# Reading a nanobody interface on a Streptomyces protein

The starting design is a 114-residue nanobody (VHH) set against a muconolactone isomerase domain-containing protein from Streptomyces. All structures and outcomes here are predictions from a structural model, plausible but untested by experiment.

Target sequence: METPNTPDSGDEEHAVIAHFRLASDGFGDVDQRERIHEAEQAMEAATEKAGVGEVDGNEFGGGEAVVYAYGPDADALFKVLEPTLRSLPFRPAHILLRRGDSETRVDL

Starting binder: QVQLQESGGGLVQAGGSLRLSCAASGSSVYFPRMGWYRQAPGKQREFVAISKILGDEYAGSVKGRFTISRDNAKNTVYLQMNSLEPEDTAVYYCNVIRRRVDYWGQGTQVTVSA

Folding the sequences together gives this model.
């Protein structure tokens, strides 16, 4: 039986992974987590409207927050997410743009 | 759709080691959270370890003996199990979470004899 194999279509998925240092240790306080969740919701709406991908979730721990999103083009995805990501007050902060095997860092 | 394939299980004597692997495939290839659960006969499935962006976490019963790791280029998560005890005998399942949905492998049997 022949296995489907279409490697030439460029089916790789790109990612935007945003890291923020919170002001408190651990999982952050309620207000900090709520700010991240509100930003996540805004970014989810923006990525859906622009058709560039999806926001999939977040992590908290070690005094950091992470938000991750996926799409076919990390640059197009980041362009849509960037205004919201830069509006968050948590610093230091950076973005990892993943394109298959490669990764680019952008400091906010 | 996500497909998970575990390997590396087997029979080992107490004190021995095994390394489990789980390769993930599908049209969505990025998985920020990949982990391992296990289920012994007659017991509930229990958490073993998870690899996350902000760090790895372990069940207390395996901490110090088991190590999770991953190779993102291969979409593969590993579980190195050292100092195995008969109580570690179980079917080990790979798990990934994407879009709030859990995906599970078929499981690989680990049997630790005294």
């Amino acid at each position: 039986m022949e296995t489907p194999n279409t490697p030439d279509s460029g089916d790789e998925e790109h990612a935007v992974i945003a890291h923020f240092r919170l002001a408190s240790d651990g999982f952050g306080d309620v207000d900090q987590r709520e700010r991240i969740h509100e930003a996540e919701q805004a970014m989810e709406a923006a990525t859906e409207k622009a058709g560039v991908g999806e926001v999939d979730g977040n992590e908290f721990g070690g005094g950091e927050a992470v938000v991750y999103a996926y799409g076919p083009d990390a640059d197009a995805l980041f362009k849509v997410l960037e205004p919201t990501l830069r509006s968050l007050p948590f610093r230091p902060a950076h973005i990892l743009l993943r394109r298959g095997d490669s990764e680019t860092r952008v400091d906010l | 759709q996500v497909q998970l394939q575990e390997s590396g299980g087997g029979l080992v004597q107490a004190g021995g080691s095994l390394r489990l692997s789980c390769a993930a495939s599908g049209s969505s290839v990025y998985f920020p959270r990949m982990g391992w659960y296990r289920q012994a006969p007659g017991k509930q499935r229990e958490f073993v370890a998870i690899s996350k962006i902000l760090g790895d976490e372990y069940a207390g019963s395996v901490k110090g003996r088991f190590t999770i790791s991953r190779d993102n280029a291969k979409n593969t998560v590993y579980l190195q199990m050292n100092s195995l005890e008969p109580e570690d005998t179980a079917v080990y399942y790979c798990n990934v979470i994407r879009r709030r949905v859990d995906y599970w492998g078929q499981g690989t049997q680990v049997t630790v004899s005294a």

Numbering runs sequentially along each chain rather than following an antibody scheme. The nanobody lays its three binding loops across target strands that mix acidic and hydrophobic side chains. In CDR1, Tyr30 rests on the target's Ile17, Tyr70 and Arg98, while Pro32 and Arg33 meet target Tyr68, the arginine through a hydrogen bond. In CDR2, Ile53 and Leu54 hydrogen-bond through their backbones to target Glu59 and lie against target Val66 and its neighbours. In CDR3, the binder's own Arg98 and Arg99 form salt bridges with target Glu13 and Glu54, respectively.

Each variant is built on, and compared with, the best design so far, called the template.

## R98F/R99N

In the R98F/R99N variant, the binder's predicted hold on the target is far weaker. No reliable pose emerges, so the new contacts cannot be read. Both CDR3 arginines lose their charge at once, and forfeiting the salt bridges to target Glu13 and Glu54 together may be the cause.

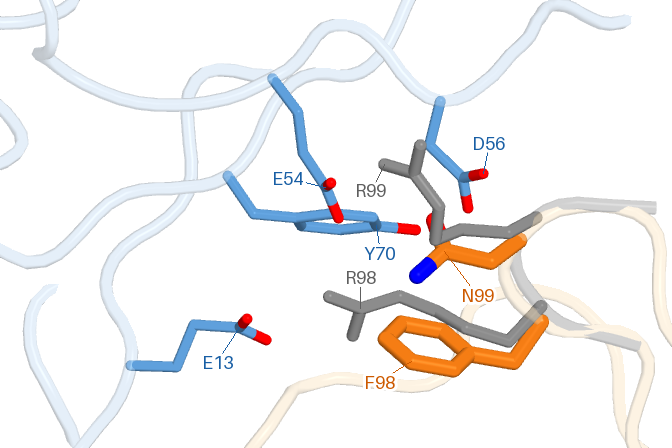
R98F/R99N laid onto the earlier pose near target Glu13, Glu54, Asp56 and Tyr70, with old side chains gray, new ones orange and target residues blue. Dashes in these pictures mark polar contacts in a single prediction; the text counts only contacts that most of the models share.

## I53G

Set against the template, I53G is predicted to underperform. Gly53 keeps the backbone hydrogen bond to target Glu59 and adds one to Tyr68, but has no side chain to cover Val66 and Tyr68. Binder Arg33 also trades its hydrogen bond to target Tyr68 for a salt bridge with Glu59. The new polar contacts apparently cannot replace the hydrophobic packing.

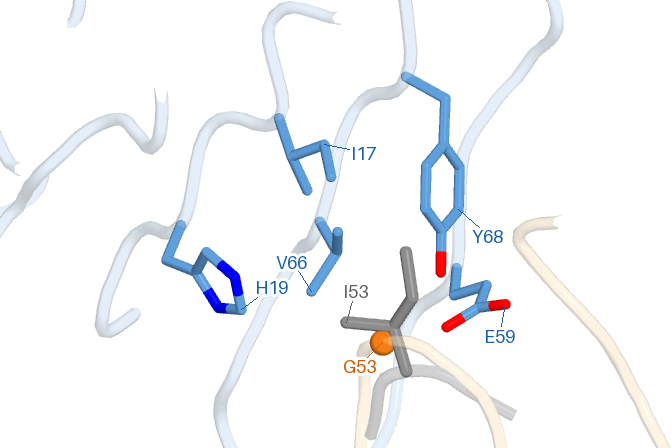
I53G beside target Glu59, Val66 and Tyr68.

## V29L/Y30F

The V29L/Y30F variant is computed to bind better than the template. In CDR1, the longer Leu29 settles against target Glu13, which valine only grazed. Phe30 retains the tyrosine's contacts, reaches target Ala15 and gains a backbone hydrogen bond to Glu13. A ring without a hydroxyl may suit this largely nonpolar patch, though either substitution could be responsible. Both enter the template.

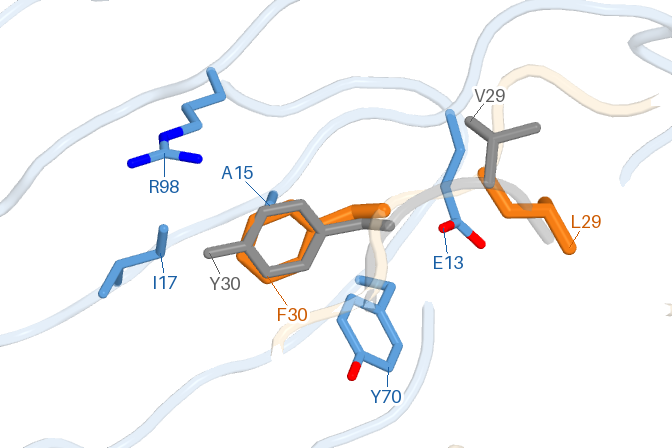
V29L/Y30F with target Glu13, Ala15, Ile17, Tyr70 and Arg98.

## P32Y/I53F/L54G

Modelled together, P32Y/I53F/L54G appear to impair binding severely, and the binder finds no dependable placement. Larger rings replace the binder's Pro32 and Ile53, both of which lay against target Tyr68, while glycine removes the leucine that covered target Phe60 and Val66. Crowding and lost packing are both plausible causes.

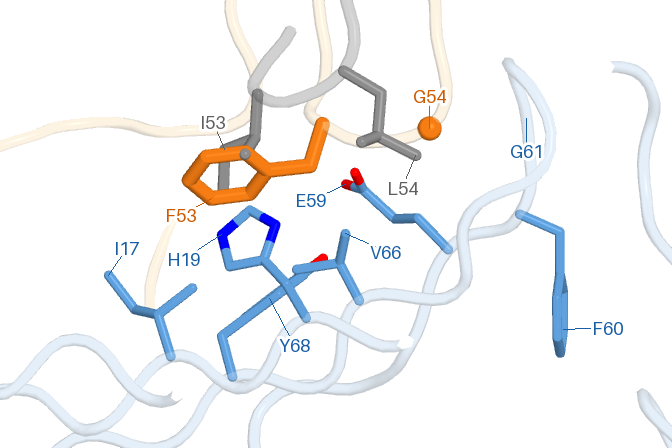
I53F and L54G near target Glu59, Phe60, Val66 and Tyr68.

## R98H

With R98H, the predicted hold is about unchanged. The binder's His98 hydrogen-bonds to and leans on target Glu13, giving up arginine's salt bridge and its contact with Tyr70. Binder Arg99 picks up a salt bridge to that same glutamate, which may compensate. The template keeps Arg98.

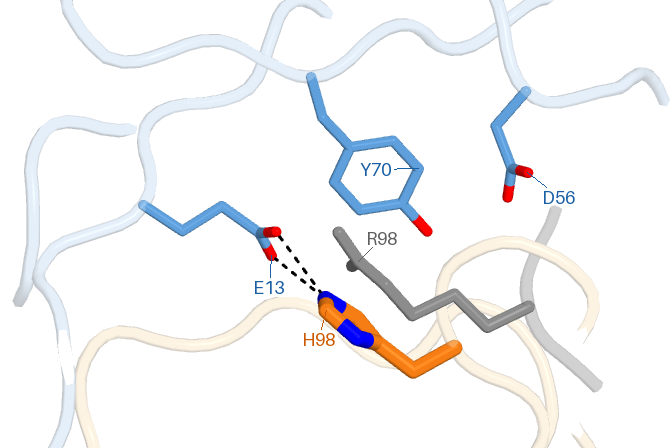
R98H near target Glu13, Asp56 and Tyr70.

## I53V/R100I

The pair I53V/R100I falls short of the template in predicted binding. Val53, one carbon smaller than isoleucine, keeps the backbone bond to target Glu59 but no longer packs against that residue. In CDR3, Arg100 only brushed target Asp56, and Ile100 has no lasting contact. Thinner packing may contribute, and new salt bridges from the binder's Arg98 and Arg99 do not rescue the variant.

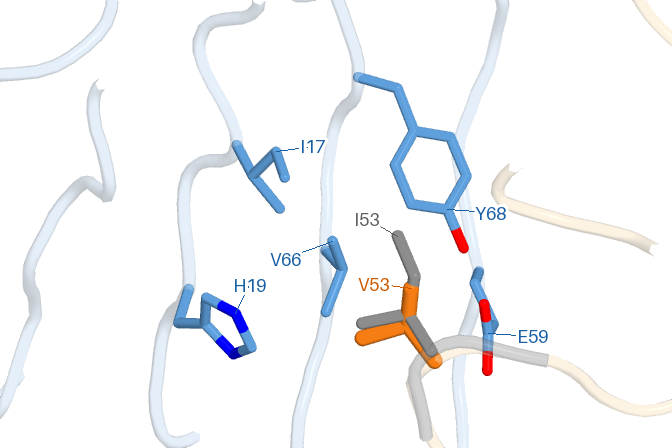
I53V facing target Glu59, Val66 and Tyr68.

## F30L/I53L

Against the target, F30L/I53L is expected to perform worse than the template. Of the target residues that Phe30 covered, Leu30 holds only Ile17, and the backbone bond to Glu13 disappears. Leu53, like valine, stops packing against target Glu59. Both substitutions remain hydrophobic, suggesting that shape matters as well.

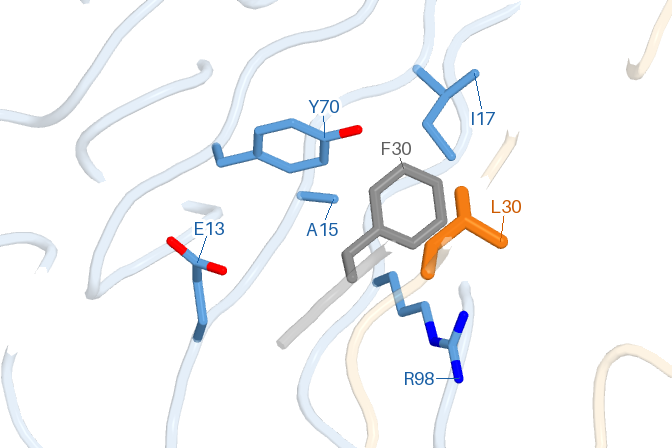
F30L among target Glu13, Ala15, Ile17, Tyr70 and Arg98.

## S28T/P32K/R99S

In the model, S28T/P32K/R99S appears to weaken binding. Thr28 loses serine's hydrogen bond to the backbone of target Asp11. Lys32 gains a salt bridge with target Asp56 but leaves Tyr70, and Ser99 reduces the salt bridge with target Glu54 to a hydrogen bond. Binder Phe30 also slips off target Ala15. These scattered losses seem to outweigh the new charge pair.

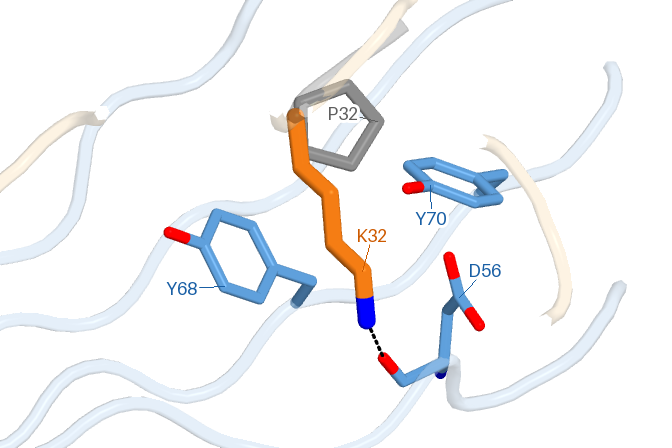
P32K beside target Asp56, Tyr68 and Tyr70.

## S28L/L29I/F30T

In the S28L/L29I/F30T variant, the computed grip is weaker. Leu28 lies against target Glu12 and forms a main-chain hydrogen bond with Glu13, but Ile29 scarcely reaches Glu13. The small Thr30 keeps target Ala15 and Tyr70 while losing Ile17, Arg98 and its own backbone bond to Glu13. Removing the ring is again a likely cost, though it is not tested alone.

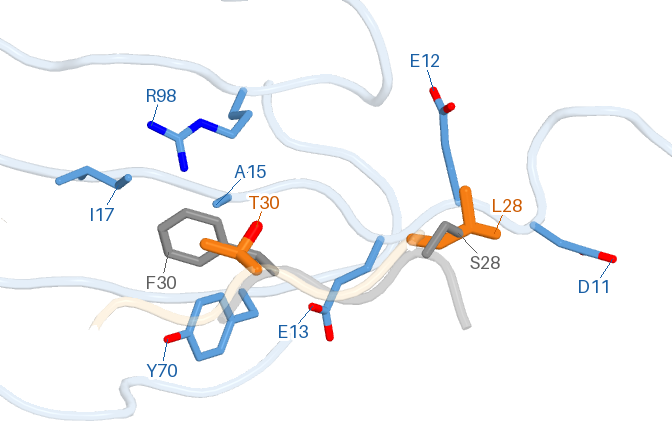
S28L and F30T near target Glu12, Glu13, Ala15, Ile17 and Tyr70.

## F30Y/R98Y

Compared with the template, F30Y/R98Y is predicted to underperform. Tyr30 gives up target Ala15 and the backbone bond to Glu13, bonding to Tyr70 instead. The binder's Tyr98 rests on target Glu13 and Tyr70 without arginine's salt bridge or the hydrogen bond histidine made. The result fits a preference for Phe30, but either tyrosine could be at fault.

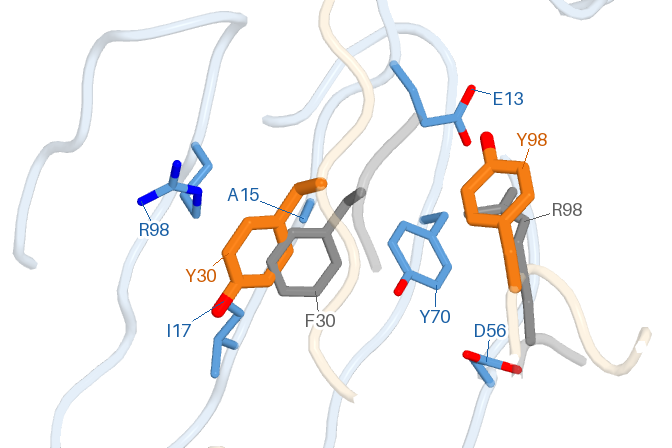
F30Y/R98Y with target Glu13, Ala15, Ile17, Tyr70 and Arg98.

## R99L

The R99L variant is computed to bind the target better than the template does. Leu99 sacrifices the salt bridge with target Glu54, yet still lies against it, keeps the backbone bond to Asp56 and adds packing on Asp56 and Tyr70. Binder Arg100 now pairs with Glu44 on a target helix. Despite the acidic surroundings, a nonpolar side chain that reaches the tyrosine ring seems more useful here than a charge. Leu99 is carried forward.

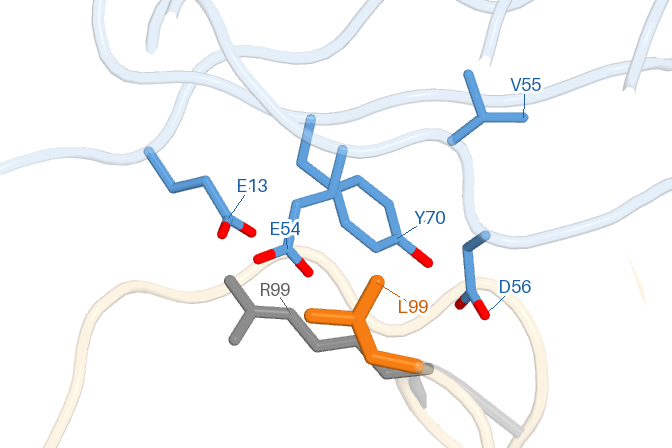
R99L against target Glu54, Asp56 and Tyr70.

## L29Y/L54W

When L29Y/L54W is modelled, binding appears to suffer greatly. Tyr29 touches target Glu13 much as leucine did. Trp54, however, keeps only target Gly61, losing Phe60, Glu64, Val66 and both the packing and backbone bond at Glu59. Binder Arg33 also loses its hydrogen bond to target Tyr68. The contacts point toward tryptophan being too bulky for leucine's place.

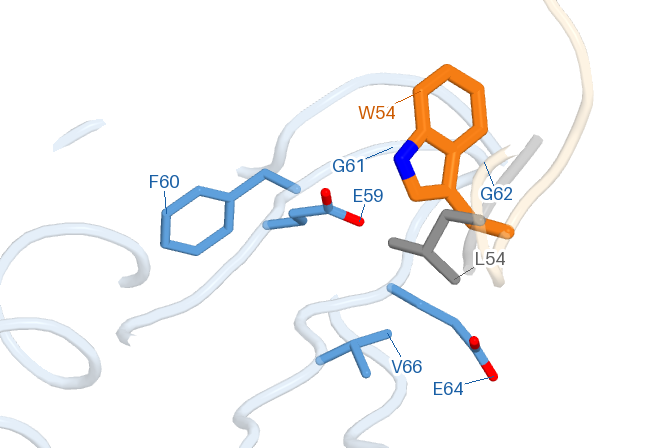
L54W near target Glu59, Phe60, Gly61, Glu64 and Val66.

## F31I/D56T/I97R

With F31I/D56T/I97R, the predicted hold is stronger. Binder positions 31 and 56 make no persistent contact before or after, and position 97 only skims target Asp56 in either form. Direct contacts therefore do not explain the gain. The binder becomes more positive, which might suit this acidic target, but that is conjecture. All three substitutions join the template.

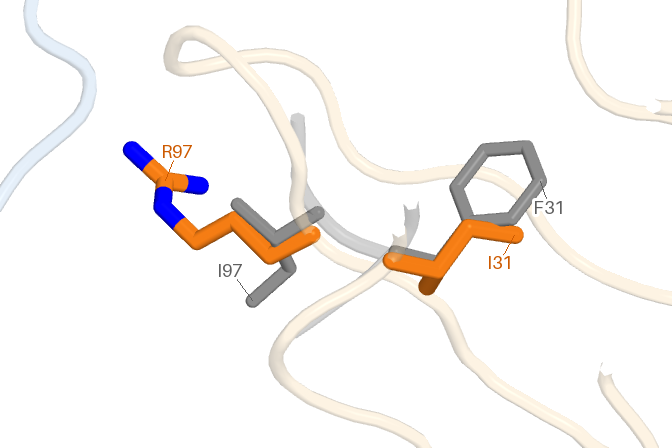
F31I and I97R, with no target residue near enough to draw.

## S28N/P32V

The pair S28N/P32V outperforms the template in predicted binding. Asn28 exchanges serine's hydrogen bond to target Asp11 for packing against it, while preserving the contact with Glu12 and the main-chain bond to Glu13 that serine makes in this template. Val32 covers target Tyr68 and Tyr70 as proline did. Binder Ile53 now reaches target Ile17, although Leu29 leaves Glu13. A subtle reseating may explain the gain, and both substitutions are kept.

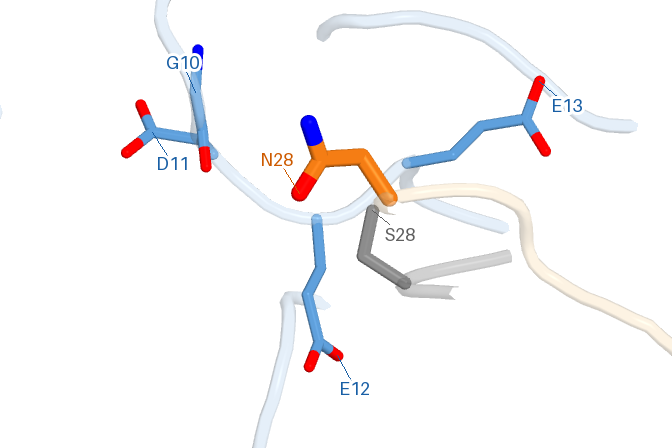
S28N alongside target Asp11, Glu12 and Glu13.

## R33L/R98N

Against the target, R33L/R98N is expected to perform far worse than the template. Arg33 had bridged to target Asp56 and bonded to Tyr68, whereas Leu33 holds nothing steadily. The binder's Asn98 abandons target Glu13 and Tyr70 and only brushes Asp11. The pose shifts, and CDR1 loses its backbone bonds to target Glu13. The two arginines probably help to position the binder, though their shares cannot be separated.

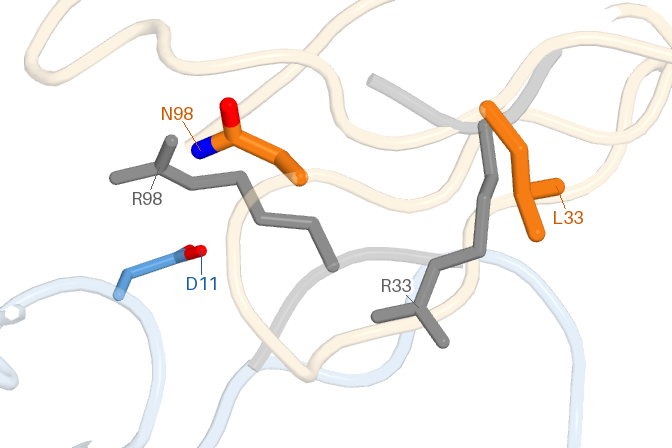
R33L/R98N near target Asp11, with the old binder laid onto the new pose.

## I53Y/L99R

Modelling I53Y/L99R suggests impaired binding. Tyr53 reaches target His19 and hydrogen-bonds to it, but stops packing on Glu59 and Tyr68. Arg99 leaves target Glu54 and Tyr70 and takes over the Glu44 salt bridge from binder Arg100. Since R99L helped on its own, reversing it plausibly accounts for part of the loss.

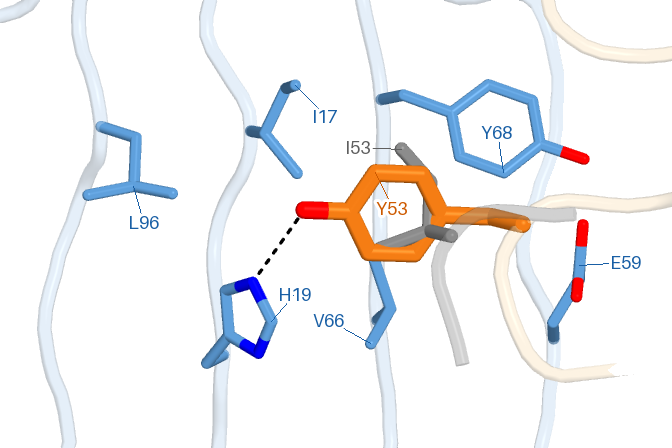
I53Y among target Ile17, His19, Glu59, Val66 and Tyr68.

## R100M

In the R100M variant, the predicted hold is essentially the same. Met100 cannot form the salt bridge with target Glu44 and makes only glancing contact with Asp56. That bridge seems to add little, as is common for solvent-exposed charge pairs. The template keeps Arg100.

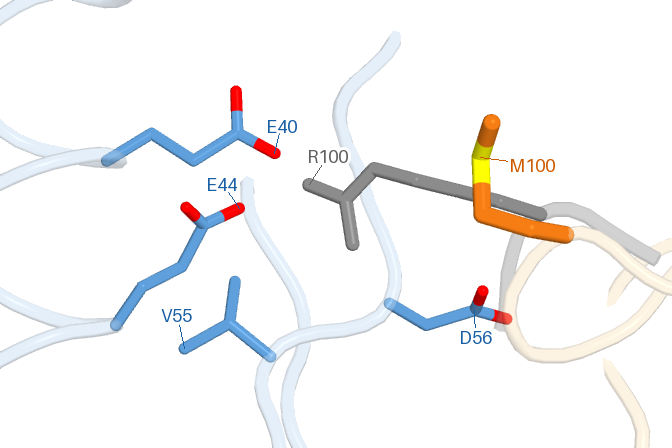
R100M near target Glu44 and Asp56.

## The final design

The best design overall carries S28N/V29L/Y30F/F31I/P32V/D56T/I97R/R99L. It is predicted to bind far better than the starting nanobody, with a confidently modelled interface.

Final binder: QVQLQESGGGLVQAGGSLRLSCAASGSNLFIVRMGWYRQAPGKQREFVAISKILGTEYAGSVKGRFTISRDNAKNTVYLQMNSLEPEDTAVYYCNVRRLRVDYWGQGTQVTVSA

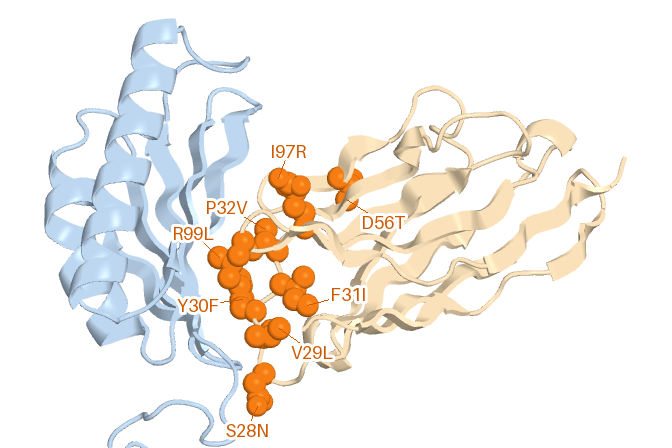
The final complex, with the target pale blue, the binder pale orange and side chains that differ from the start as orange spheres.

## What this target wants

The predictions favor well-fitted hydrophobic side chains over the target's strands, especially Ile17, Val66, Tyr68 and Tyr70. On the binder, that means phenylalanine at 30, a compact residue such as valine at 32, isoleucine at 53 and leucine at 54 and 99. Single substitutions support Ile53 and Leu99 directly, while the other preferences are inferred from combined changes.

Around that packing, the predictions favor backbone hydrogen bonds from binder Asn28 and Phe30 to target Glu13, from Ile53 and Leu54 to target Glu59, and from Leu99 to target Asp56. Binder Arg33 is worth keeping for its bonds to target Asp56 and Tyr68. Binder position 98 appears to need a side chain that bonds to target Glu13, with arginine and histidine both serving, whereas the charge at 100 looks dispensable.

The changes to avoid, by these predictions, are shrinking the side chains at binder positions 30, 53 or 54, forcing large rings into 32, 53 or 54, and removing Arg98 together with a second interface arginine. Even on so acidic a target, an added salt bridge is not expected to repay lost packing.